Interviewer: The target is the DnaJ-class chaperone CbpA from Alphaproteobacteria: MSVHIRPHPLFTRQGDDVQMDLPIGLDEAVLGARVEVPTIHGRVRVTVPKGASSGHTLRLRGKGIRRGHGPGHGDQLVRLRIVLPPEVDEDLTRFMEDWRTRHPFDPRARMKGAAP

The starting design is a 92-residue minibinder: QNLRPRVRRAPNGEYEVEDEPFPAPRTIEGMQEAYRTYASVLPPAVQRRFRRRVEEFRRSGADPRLGRQIFREMDEAAREELREHGLDPYEQ

Folding the sequences together gives this model.
Amino acid sequence: MSVHIRPHPLFTRQGDDVQMDLPIGLDEAVLGARVEVPTIHGRVRVTVPKGASSGHTLRLRGKGIRRGHGPGHGDQLVRLRIVLPPEVDEDLTRFMEDWRTRHPFDPRARMKGAAP
Amino acid sequence: QNLRPRVRRAPNGEYEVEDEPFPAPRTIEGMQEAYRTYASVLPPAVQRRFRRRVEEFRRSGADPRLGRQIFREMDEAAREELREHGLDPYEQ
């Protein structure tokens, strides 16, 4: 007889640590925000730093699983994912057109040397 | 109540963030926010049950005794769900 553990839809266990993906808005990434985040210890409020991008990780110390050896708990790793509104309306489109005219940015600049 | 936890950028590119105590919700807006967070870890049927309970809290005019009861029930339900997935923070 054995006990099995089903994966949770939100949390992934990695040893004593727990990982989750957190969607954030474009505005939250640009401006920073204070957001409520679930943990296995209950809900907490954390700061999303201004200028955070997709793939950045917030580490919440002590919000993981109880360590098998030694005191305390592992951590929770919150991986940020920037999401856009479900519809990009005319106001946002016009704003971004104006903005990009004055602020050139090439997010693929590192890929230039990979051209055939 | 508006604490500003320290955020530190680690050399590996992670941010180390101190969480802050989250006050018990005493307003309708606070309870709705707490519900959304707990709902993220609960199965749909349990989510529906607590949505109705939060509406009851709203109709009661944010009765503090009812609010504390609903909050305890949501927390207990979340812990039970997490235990079934091997995510109980206090068991090996």
């Amino acid at each position: 007889m054995s006990v099995h553990i089903r994966p949770h839809p939100l949390f992934t266990r990695q040893g004593d640590d727990v990982q989750m993906d957190l969607p954030i808005g474009l505005d939250e990434a640009v401006l920073g925000a204070r957001v409520e985040v679930p943990t296995i210890h209950g809900r907490v409020r954390v700061t999303v730093p201004k200028g955070a991008s997709s793939g950045h990780t917030l580490r919440l110390r002590g919000k993981g699983i109880r360590r098998g050896h030694g005191p305390g708990h592992g951590d929770q790793l919150v991986r940020l994912r920037i999401v856009l509104p479900p519809e990009v309306d005319e106001d946002l489109t016009r704003f971004m057109e104006d903005w990009r005219t004055r602020h050139p940015f090439d997010p693929r600049a590192r890929m230039k040397g990979a051209a055939p | 109540q508006n604490l500003r936890p320290r955020v530190r950028r680690a050399p590996n590119g992670e941010y180390e963030v101190e969480d802050e105590p989250f006050p018990a919700p005493r307003t309708i807006e606070g309870m709705q926010e707490a519900y959304r967070t707990y709902a993220s870890v609960l199965p749909p049927a349990v989510q529906r049950r607590f949505r109705r309970r939060v509406e009851e809290f709203r109709r009661s005019g944010a009765d503090p005794r009812l609010g504390r009861q609903i909050f305890r029930e949501m927390d207990e339900a979340a812990r039970e769900e997490l235990r079934e997935h091997g995510l109980d923070p206090y068991e090996q």

How does it sit?

Designer: Its second strand pairs with the backbone of target Thr57 and Arg59, and the following loop runs past target Arg45. Helix 1 lies against target Glu36, Pro38 and Arg43, while helix 3 and the tail cover target His8, Phe11 and Ile40. All structures and binding changes here are computed, not measured.

Interviewer: What does p.Arg4Asp + p.Phe22Gln do?

Designer: It is predicted to boost binding greatly. In the binder's loops, Gln22 keeps phenylalanine's neighbours and adds hydrogen bonds with target Arg43 and Arg45, while Asp4 touches target Thr47, where arginine had no lasting partner. Both plausibly suit this basic surface, though their effects can't be separated. This mutant becomes the parent sequence.

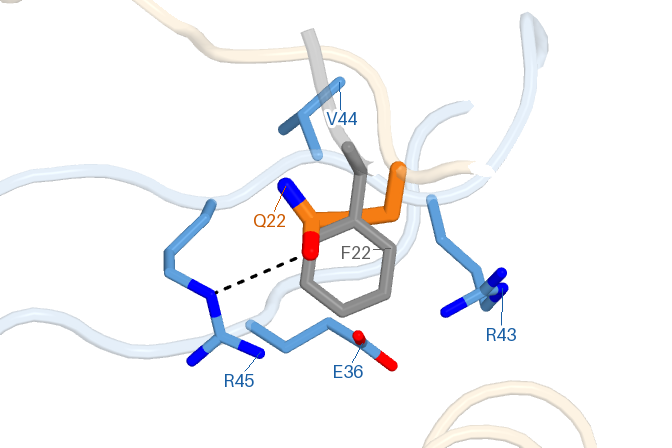
Here p.Phe22Gln has its old side chain gray and its new one orange, with target Glu36, Arg43, Val44 and Arg45 blue. Dashes in these pictures mark polar contacts in a single prediction; the text counts only contacts that most of the models share.

Interviewer: And p.Glu33Arg + p.Leu82Phe?

Designer: Predicted binding is essentially unchanged, so the parent sequence stays. In helix 1, Arg33 removes a repulsion with target Glu36 but turns a salt bridge with target Arg45 into another repulsion, perhaps an even trade. Phe82 covers target Phe11 and Ile40 as leucine does.

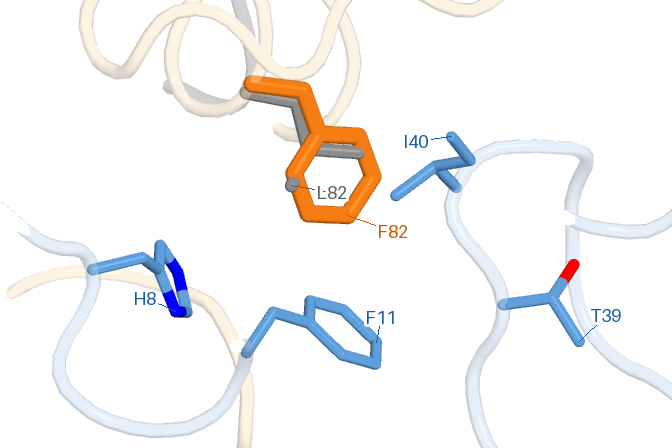
The substitution p.Leu82Phe appears beside target His8, Phe11 and Ile40.

Interviewer: What about p.Tyr15His + p.Val17Leu?

Designer: The calculation strongly disfavors it. Binder Tyr15 and Val17 pair with the target strand and cover its Val46, Pro49 and Leu58. His15 only grazes target Arg59, and Leu17 holds nothing consistently, so both pairing and hydrophobic cover disappear.

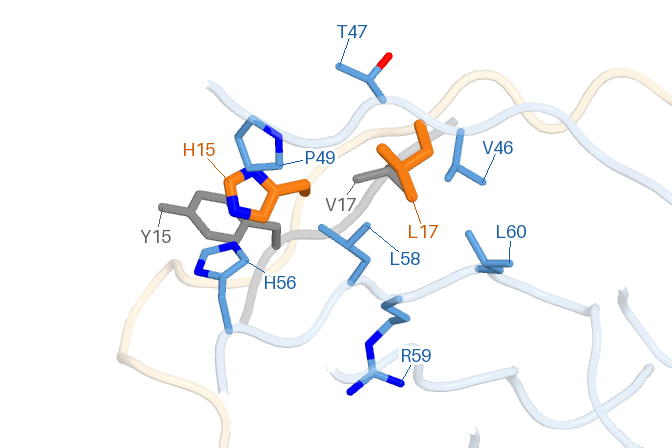
The pair p.Tyr15His + p.Val17Leu appears with target Val46, Pro49, Leu58 and Arg59.

Interviewer: How does p.Glu18Leu + p.Leu82Ile fare?

Designer: It is predicted to diminish binding sharply, and the binder cannot be placed reliably. Loop residue Glu18 only skims the target, whereas Leu82 rests on target Phe11 and Ile40. Isoleucine's branching might fit poorly there, but that is conjecture.

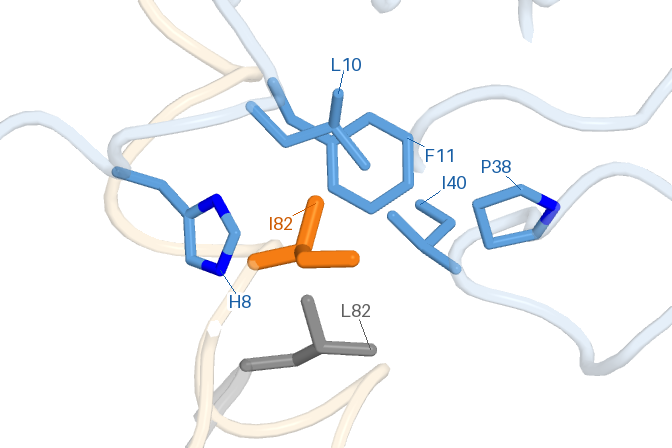
Laid onto the parent's pose, p.Leu82Ile appears with target His8, Phe11 and Ile40.

Interviewer: And p.Val17Gln + p.Glu33Phe?

Designer: This mutant is heavily disfavored by the calculation. Gln17 preserves strand pairing and hydrogen bonds to target Thr47, but sets a polar group against target Val46 and Leu60. Phe33 forfeits the salt bridge to target Arg45. Either could be costly.

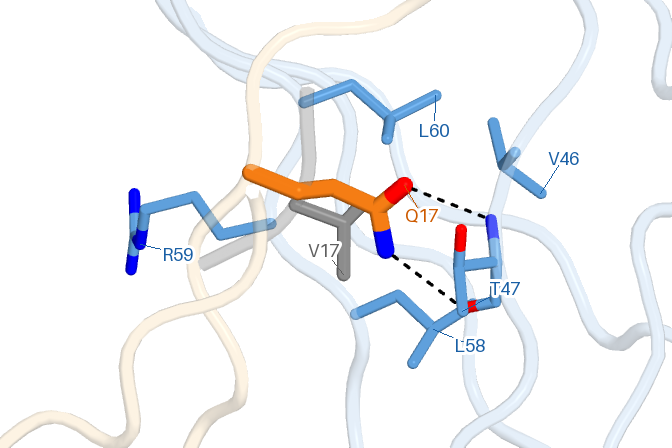
Target Val46, Thr47 and Leu60 are drawn around p.Val17Gln.

Interviewer: What happens with p.Glu20Ile + p.Val41Tyr?

Designer: Predicted binding diminishes greatly, and the binder shifts. Its Glu18 takes over Glu20's bonds to target Arg34 and Arg45, while Ile20 pairs with target Arg43, suggesting a slipped loop register. In helix 1, Tyr41 leaves target His8 and Phe11 for Pro9 and Leu10.

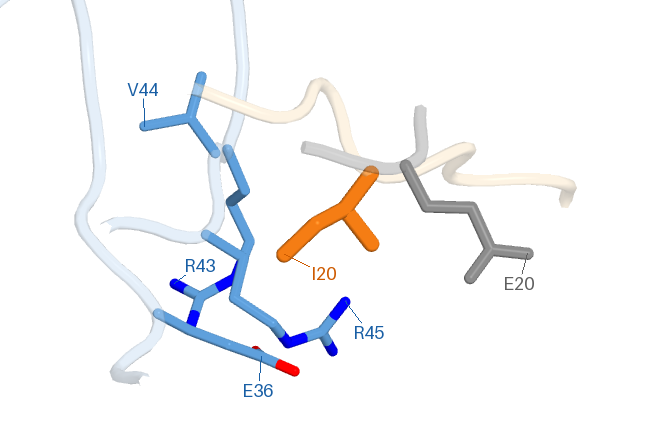
With the old binder laid onto the new pose, p.Glu20Ile appears beside target Arg43 and Arg45.

Interviewer: And p.Tyr15Trp + p.Ala34Phe?

Designer: The calculation disfavors it by a wide margin. Trp15 keeps the strand pairing but loses target His56. Phe34 meets target Arg43 as alanine does, yet nearby Gln22 and Glu33 on the binder lose contacts, possibly through crowding.

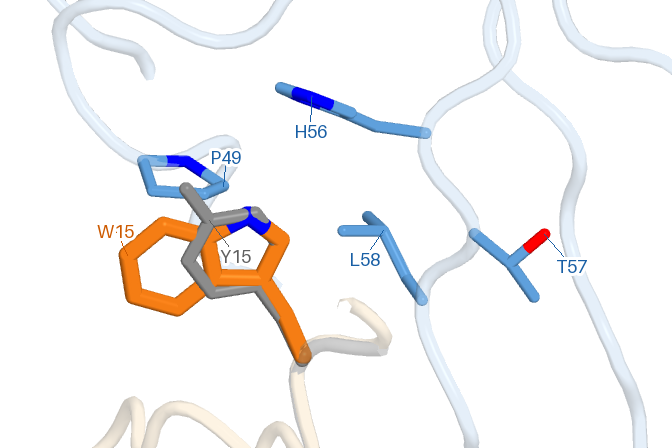
The substitution p.Tyr15Trp is shown with target Pro49, His56 and Leu58.

Interviewer: What of p.Leu82Trp + p.Leu87Tyr?

Designer: It is predicted to diminish binding severely, leaving no trustworthy arrangement. Both binder leucines lean on target Phe11, and two large aromatics may not fit there.

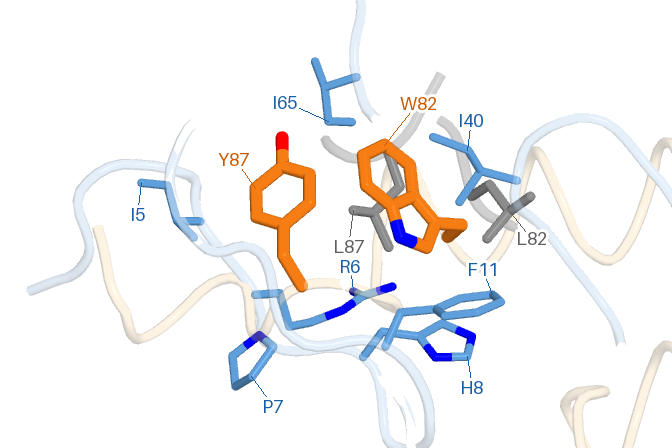
Overlaid on the parent's pose, p.Leu82Trp + p.Leu87Tyr appears with target His8, Phe11 and Ile40.

Interviewer: And p.Glu20Trp + p.His85Trp?

Designer: The calculation strongly disfavors this mutant, and its placement is uncertain. Binder Glu20 forms a salt bridge with target Arg34, and His85, in helix 3, hydrogen bonds to target Arg6 and Pro7. Tryptophan cannot supply the charge and probably disturbs the hydrogen bonds.

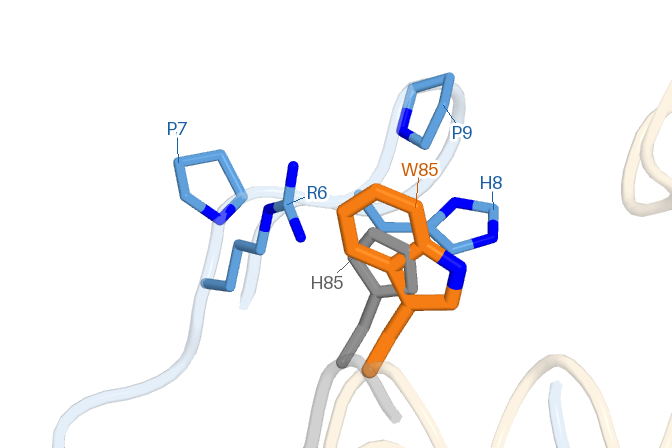
Target Arg6, Pro7 and His8 accompany p.His85Trp.

Interviewer: How about p.Leu82Val + p.Leu87Arg?

Designer: Binding is predicted to diminish greatly, with no dependable structure to inspect. Valine shortens one leucine's reach toward target Phe11, and arginine replaces the other with a charge, presumably spoiling a hydrophobic cluster.

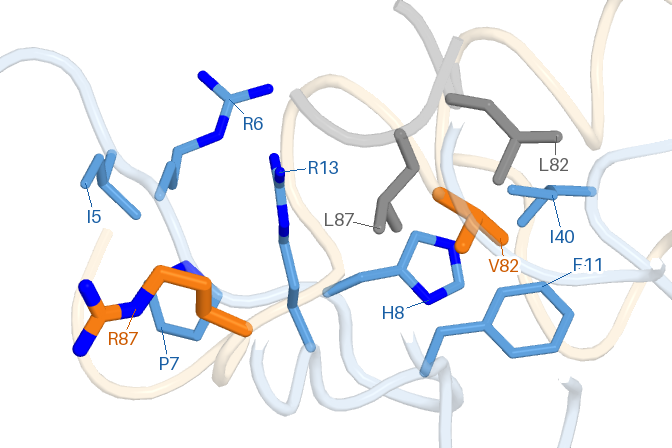
Placed on the parent's pose, p.Leu82Val + p.Leu87Arg appears with target Phe11, Arg13 and Ile40.

Interviewer: And p.Glu33Arg + p.Thr37Val?

Designer: This mutant is favored by the calculation and becomes the parent sequence. Arg33 forms a salt bridge with target Glu36, which glutamate repelled, although it sits near target Arg45. Binder Val37 gives up threonine's hydrogen bond to that Glu36, keeps its packing and also reaches the target's own Val37. Matched charge and nonpolar contact may work together, since Arg33 brings no net gain alongside Phe82.

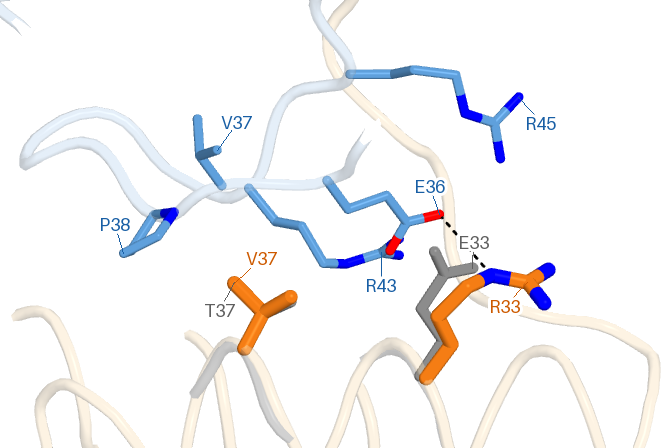
The pair p.Glu33Arg + p.Thr37Val is drawn with target Glu36, Val37, Pro38 and Arg45.

Interviewer: What does p.Val37Asn + p.Ser40Arg do?

Designer: It is predicted to diminish binding sharply. Asn37 hydrogen bonds to target Glu36 but loses target Val37 and Pro38, suggesting that nonpolar packing matters more here. Binder position 40, also in helix 1, stays peripheral with either residue.

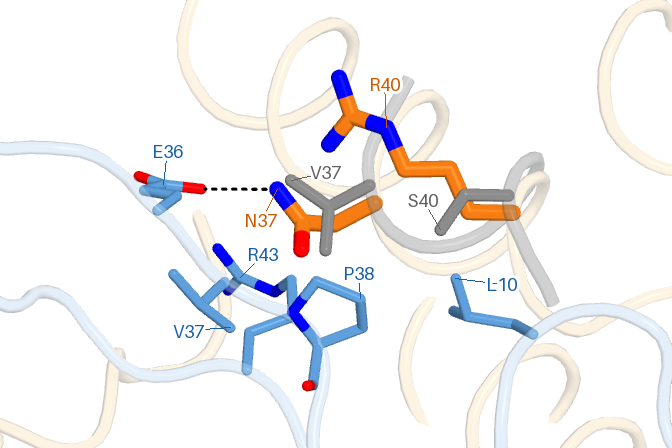
Target Leu10, Glu36, Val37 and Pro38 are shown with p.Val37Asn + p.Ser40Arg.

Interviewer: And p.Asp19Tyr + p.Leu87His?

Designer: The calculation heavily disfavors it, and the binder moves. Loop residue Tyr19 reaches target Leu60 but sacrifices aspartate's salt bridge to target Lys63. His87 meets target Arg13 instead of His8 and Phe11. The new contacts apparently fail to compensate.

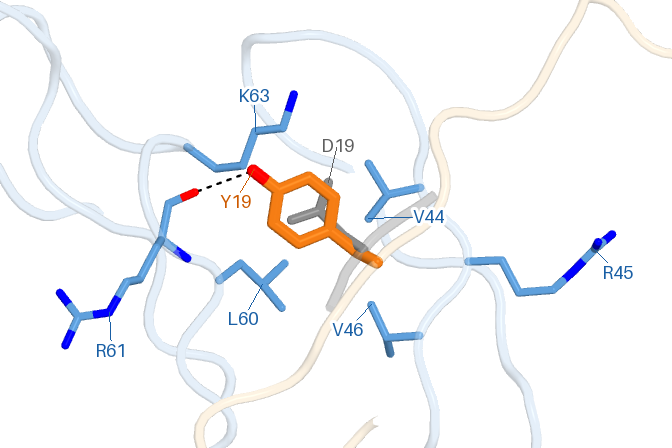
The substitution p.Asp19Tyr appears among target Val44, Leu60, Arg61 and Lys63.

Interviewer: What about p.Asp4Tyr + p.Asp88Leu?

Designer: Predicted binding diminishes greatly, and no clear complex emerges. Binder Asp4 touches target Thr47 and Asp88 merely brushes target Ile65, so these loop contacts explain little. Losing two negative charges against a basic target might matter.

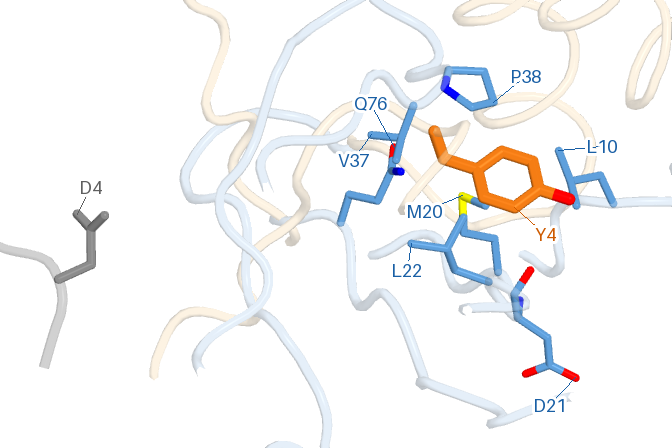
Superimposed on the parent's pose, p.Asp4Tyr appears with target Leu10, Met20, Asp21 and Leu22.

Interviewer: And p.Phe71Tyr + p.Glu81Leu?

Designer: The calculation is about neutral, so neither helix 3 substitution is kept. Tyr71 turns a glancing contact with target Arg43 into packing and a hydrogen bond, with no evident net benefit. Leu81, like glutamate, hardly reaches target His8.

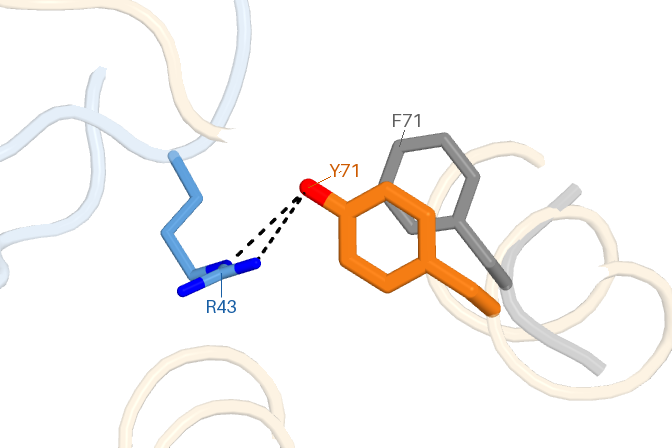
Target Arg43 is drawn beside p.Phe71Tyr.

Interviewer: How does p.Tyr15Ile + p.Leu87Glu fare?

Designer: It is strongly disfavored by the calculation, which leaves the binder's position unresolved. Ile15 removes the ring lying on target Pro49, His56 and Leu58, while Glu87 would bring charge to target Phe11. Both patches may suffer.

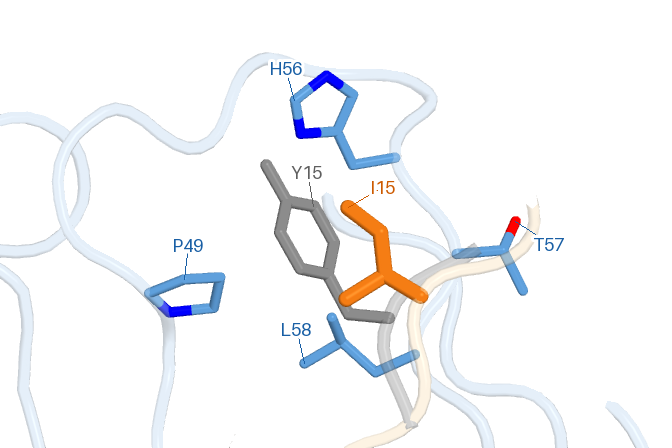
The substitution p.Tyr15Ile appears with target Pro49, His56 and Leu58.

Interviewer: And p.Tyr38Met + p.Pro89Ile?

Designer: This mutant is predicted to diminish binding. In helix 1, Met38 keeps tyrosine's contact with target Arg43 and adds target Pro38. In the tail, Ile89 still covers target Ile40 and His41 but loses the backbone bond to target Arg66, which proline's rigidity may support.

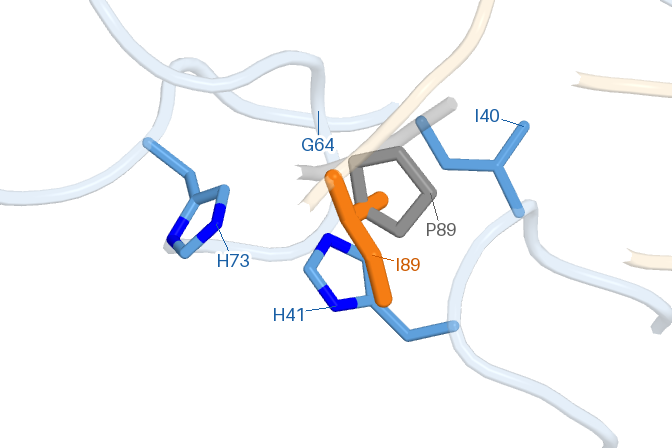
Target Ile40, His41 and His73 are shown around p.Pro89Ile.

Interviewer: What happens with p.Val41Asp + p.Pro89Thr?

Designer: Binding is predicted to diminish severely. Asp41 loses valine's hold on target His8, Phe11 and Pro38, and Thr89 lets go of target Ile40, His41, Arg66 and His73. Polar side chains probably suit these partly hydrophobic sites poorly.

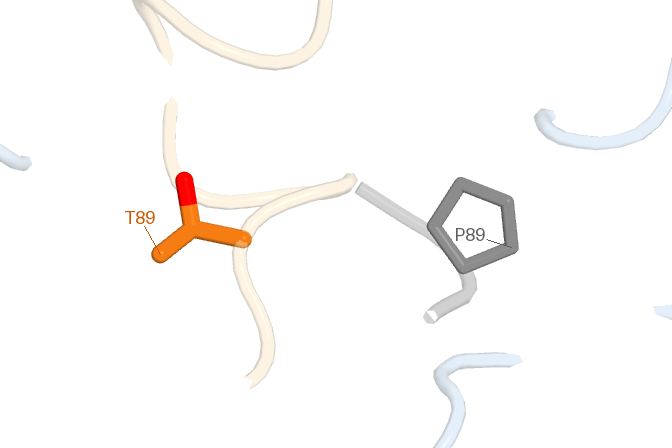
The old binder is laid onto the new pose for p.Pro89Thr, with no target residue near enough to draw.

Interviewer: And p.Arg33Glu + p.Gly86Gln?

Designer: The calculation strongly disfavors it. Glu33 swaps the salt bridge with target Glu36 for repulsion. Gln86 keeps the backbone bond to target Arg13 and adds contact with target Ile5, but might strain the turn after helix 3.

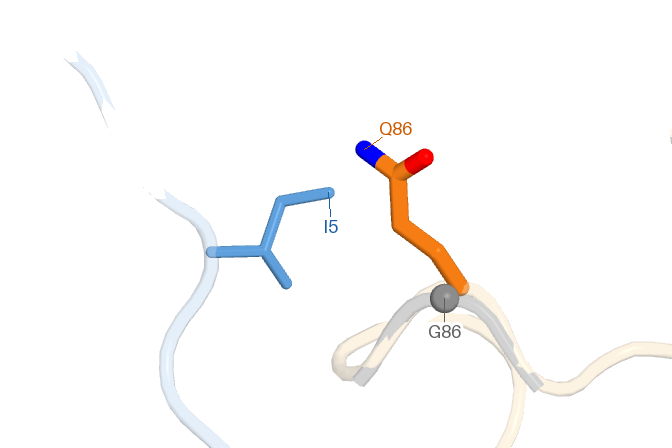
The substitution p.Gly86Gln appears beside target Ile5.

Interviewer: Which design comes out best overall?

Designer: The one carrying p.Arg4Asp + p.Phe22Gln + p.Glu33Arg + p.Thr37Val, with a confidently modelled interface and far better predicted binding than the start: QNLDPRVRRAPNGEYEVEDEPQPAPRTIEGMQRAYRVYASVLPPAVQRRFRRRVEEFRRSGADPRLGRQIFREMDEAAREELREHGLDPYEQ

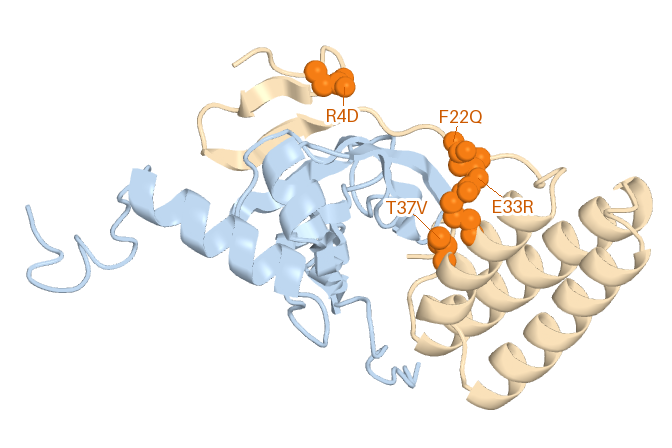
The whole final complex shows the target pale blue, the binder pale orange and side chains differing from the start as orange spheres.

Interviewer: So what does this target want from a binder?

Designer: The predictions favor a paired strand with Tyr15 and Val17 over target Val46, Pro49 and Leu58, plus nonpolar Val41, Leu82, Leu87 and Pro89 around target Phe11 and Ile40. Phenylalanine appears tolerated at binder position 82. Between these patches, they favor binder Asp19 and Glu20 facing target Lys63 and Arg34, a hydrogen-bonding Gln22, and binder Arg33 and Val37 against target Glu36 and Pro38. They also favor keeping binder Asp4, His85 and Gly86.

They disfavor polar or charged replacements at the hydrophobic contacts, extra bulk at binder positions 15, 34 and 41, and loss of the acidic loop residues. Because the substitutions come in pairs, each single-position preference remains an inference.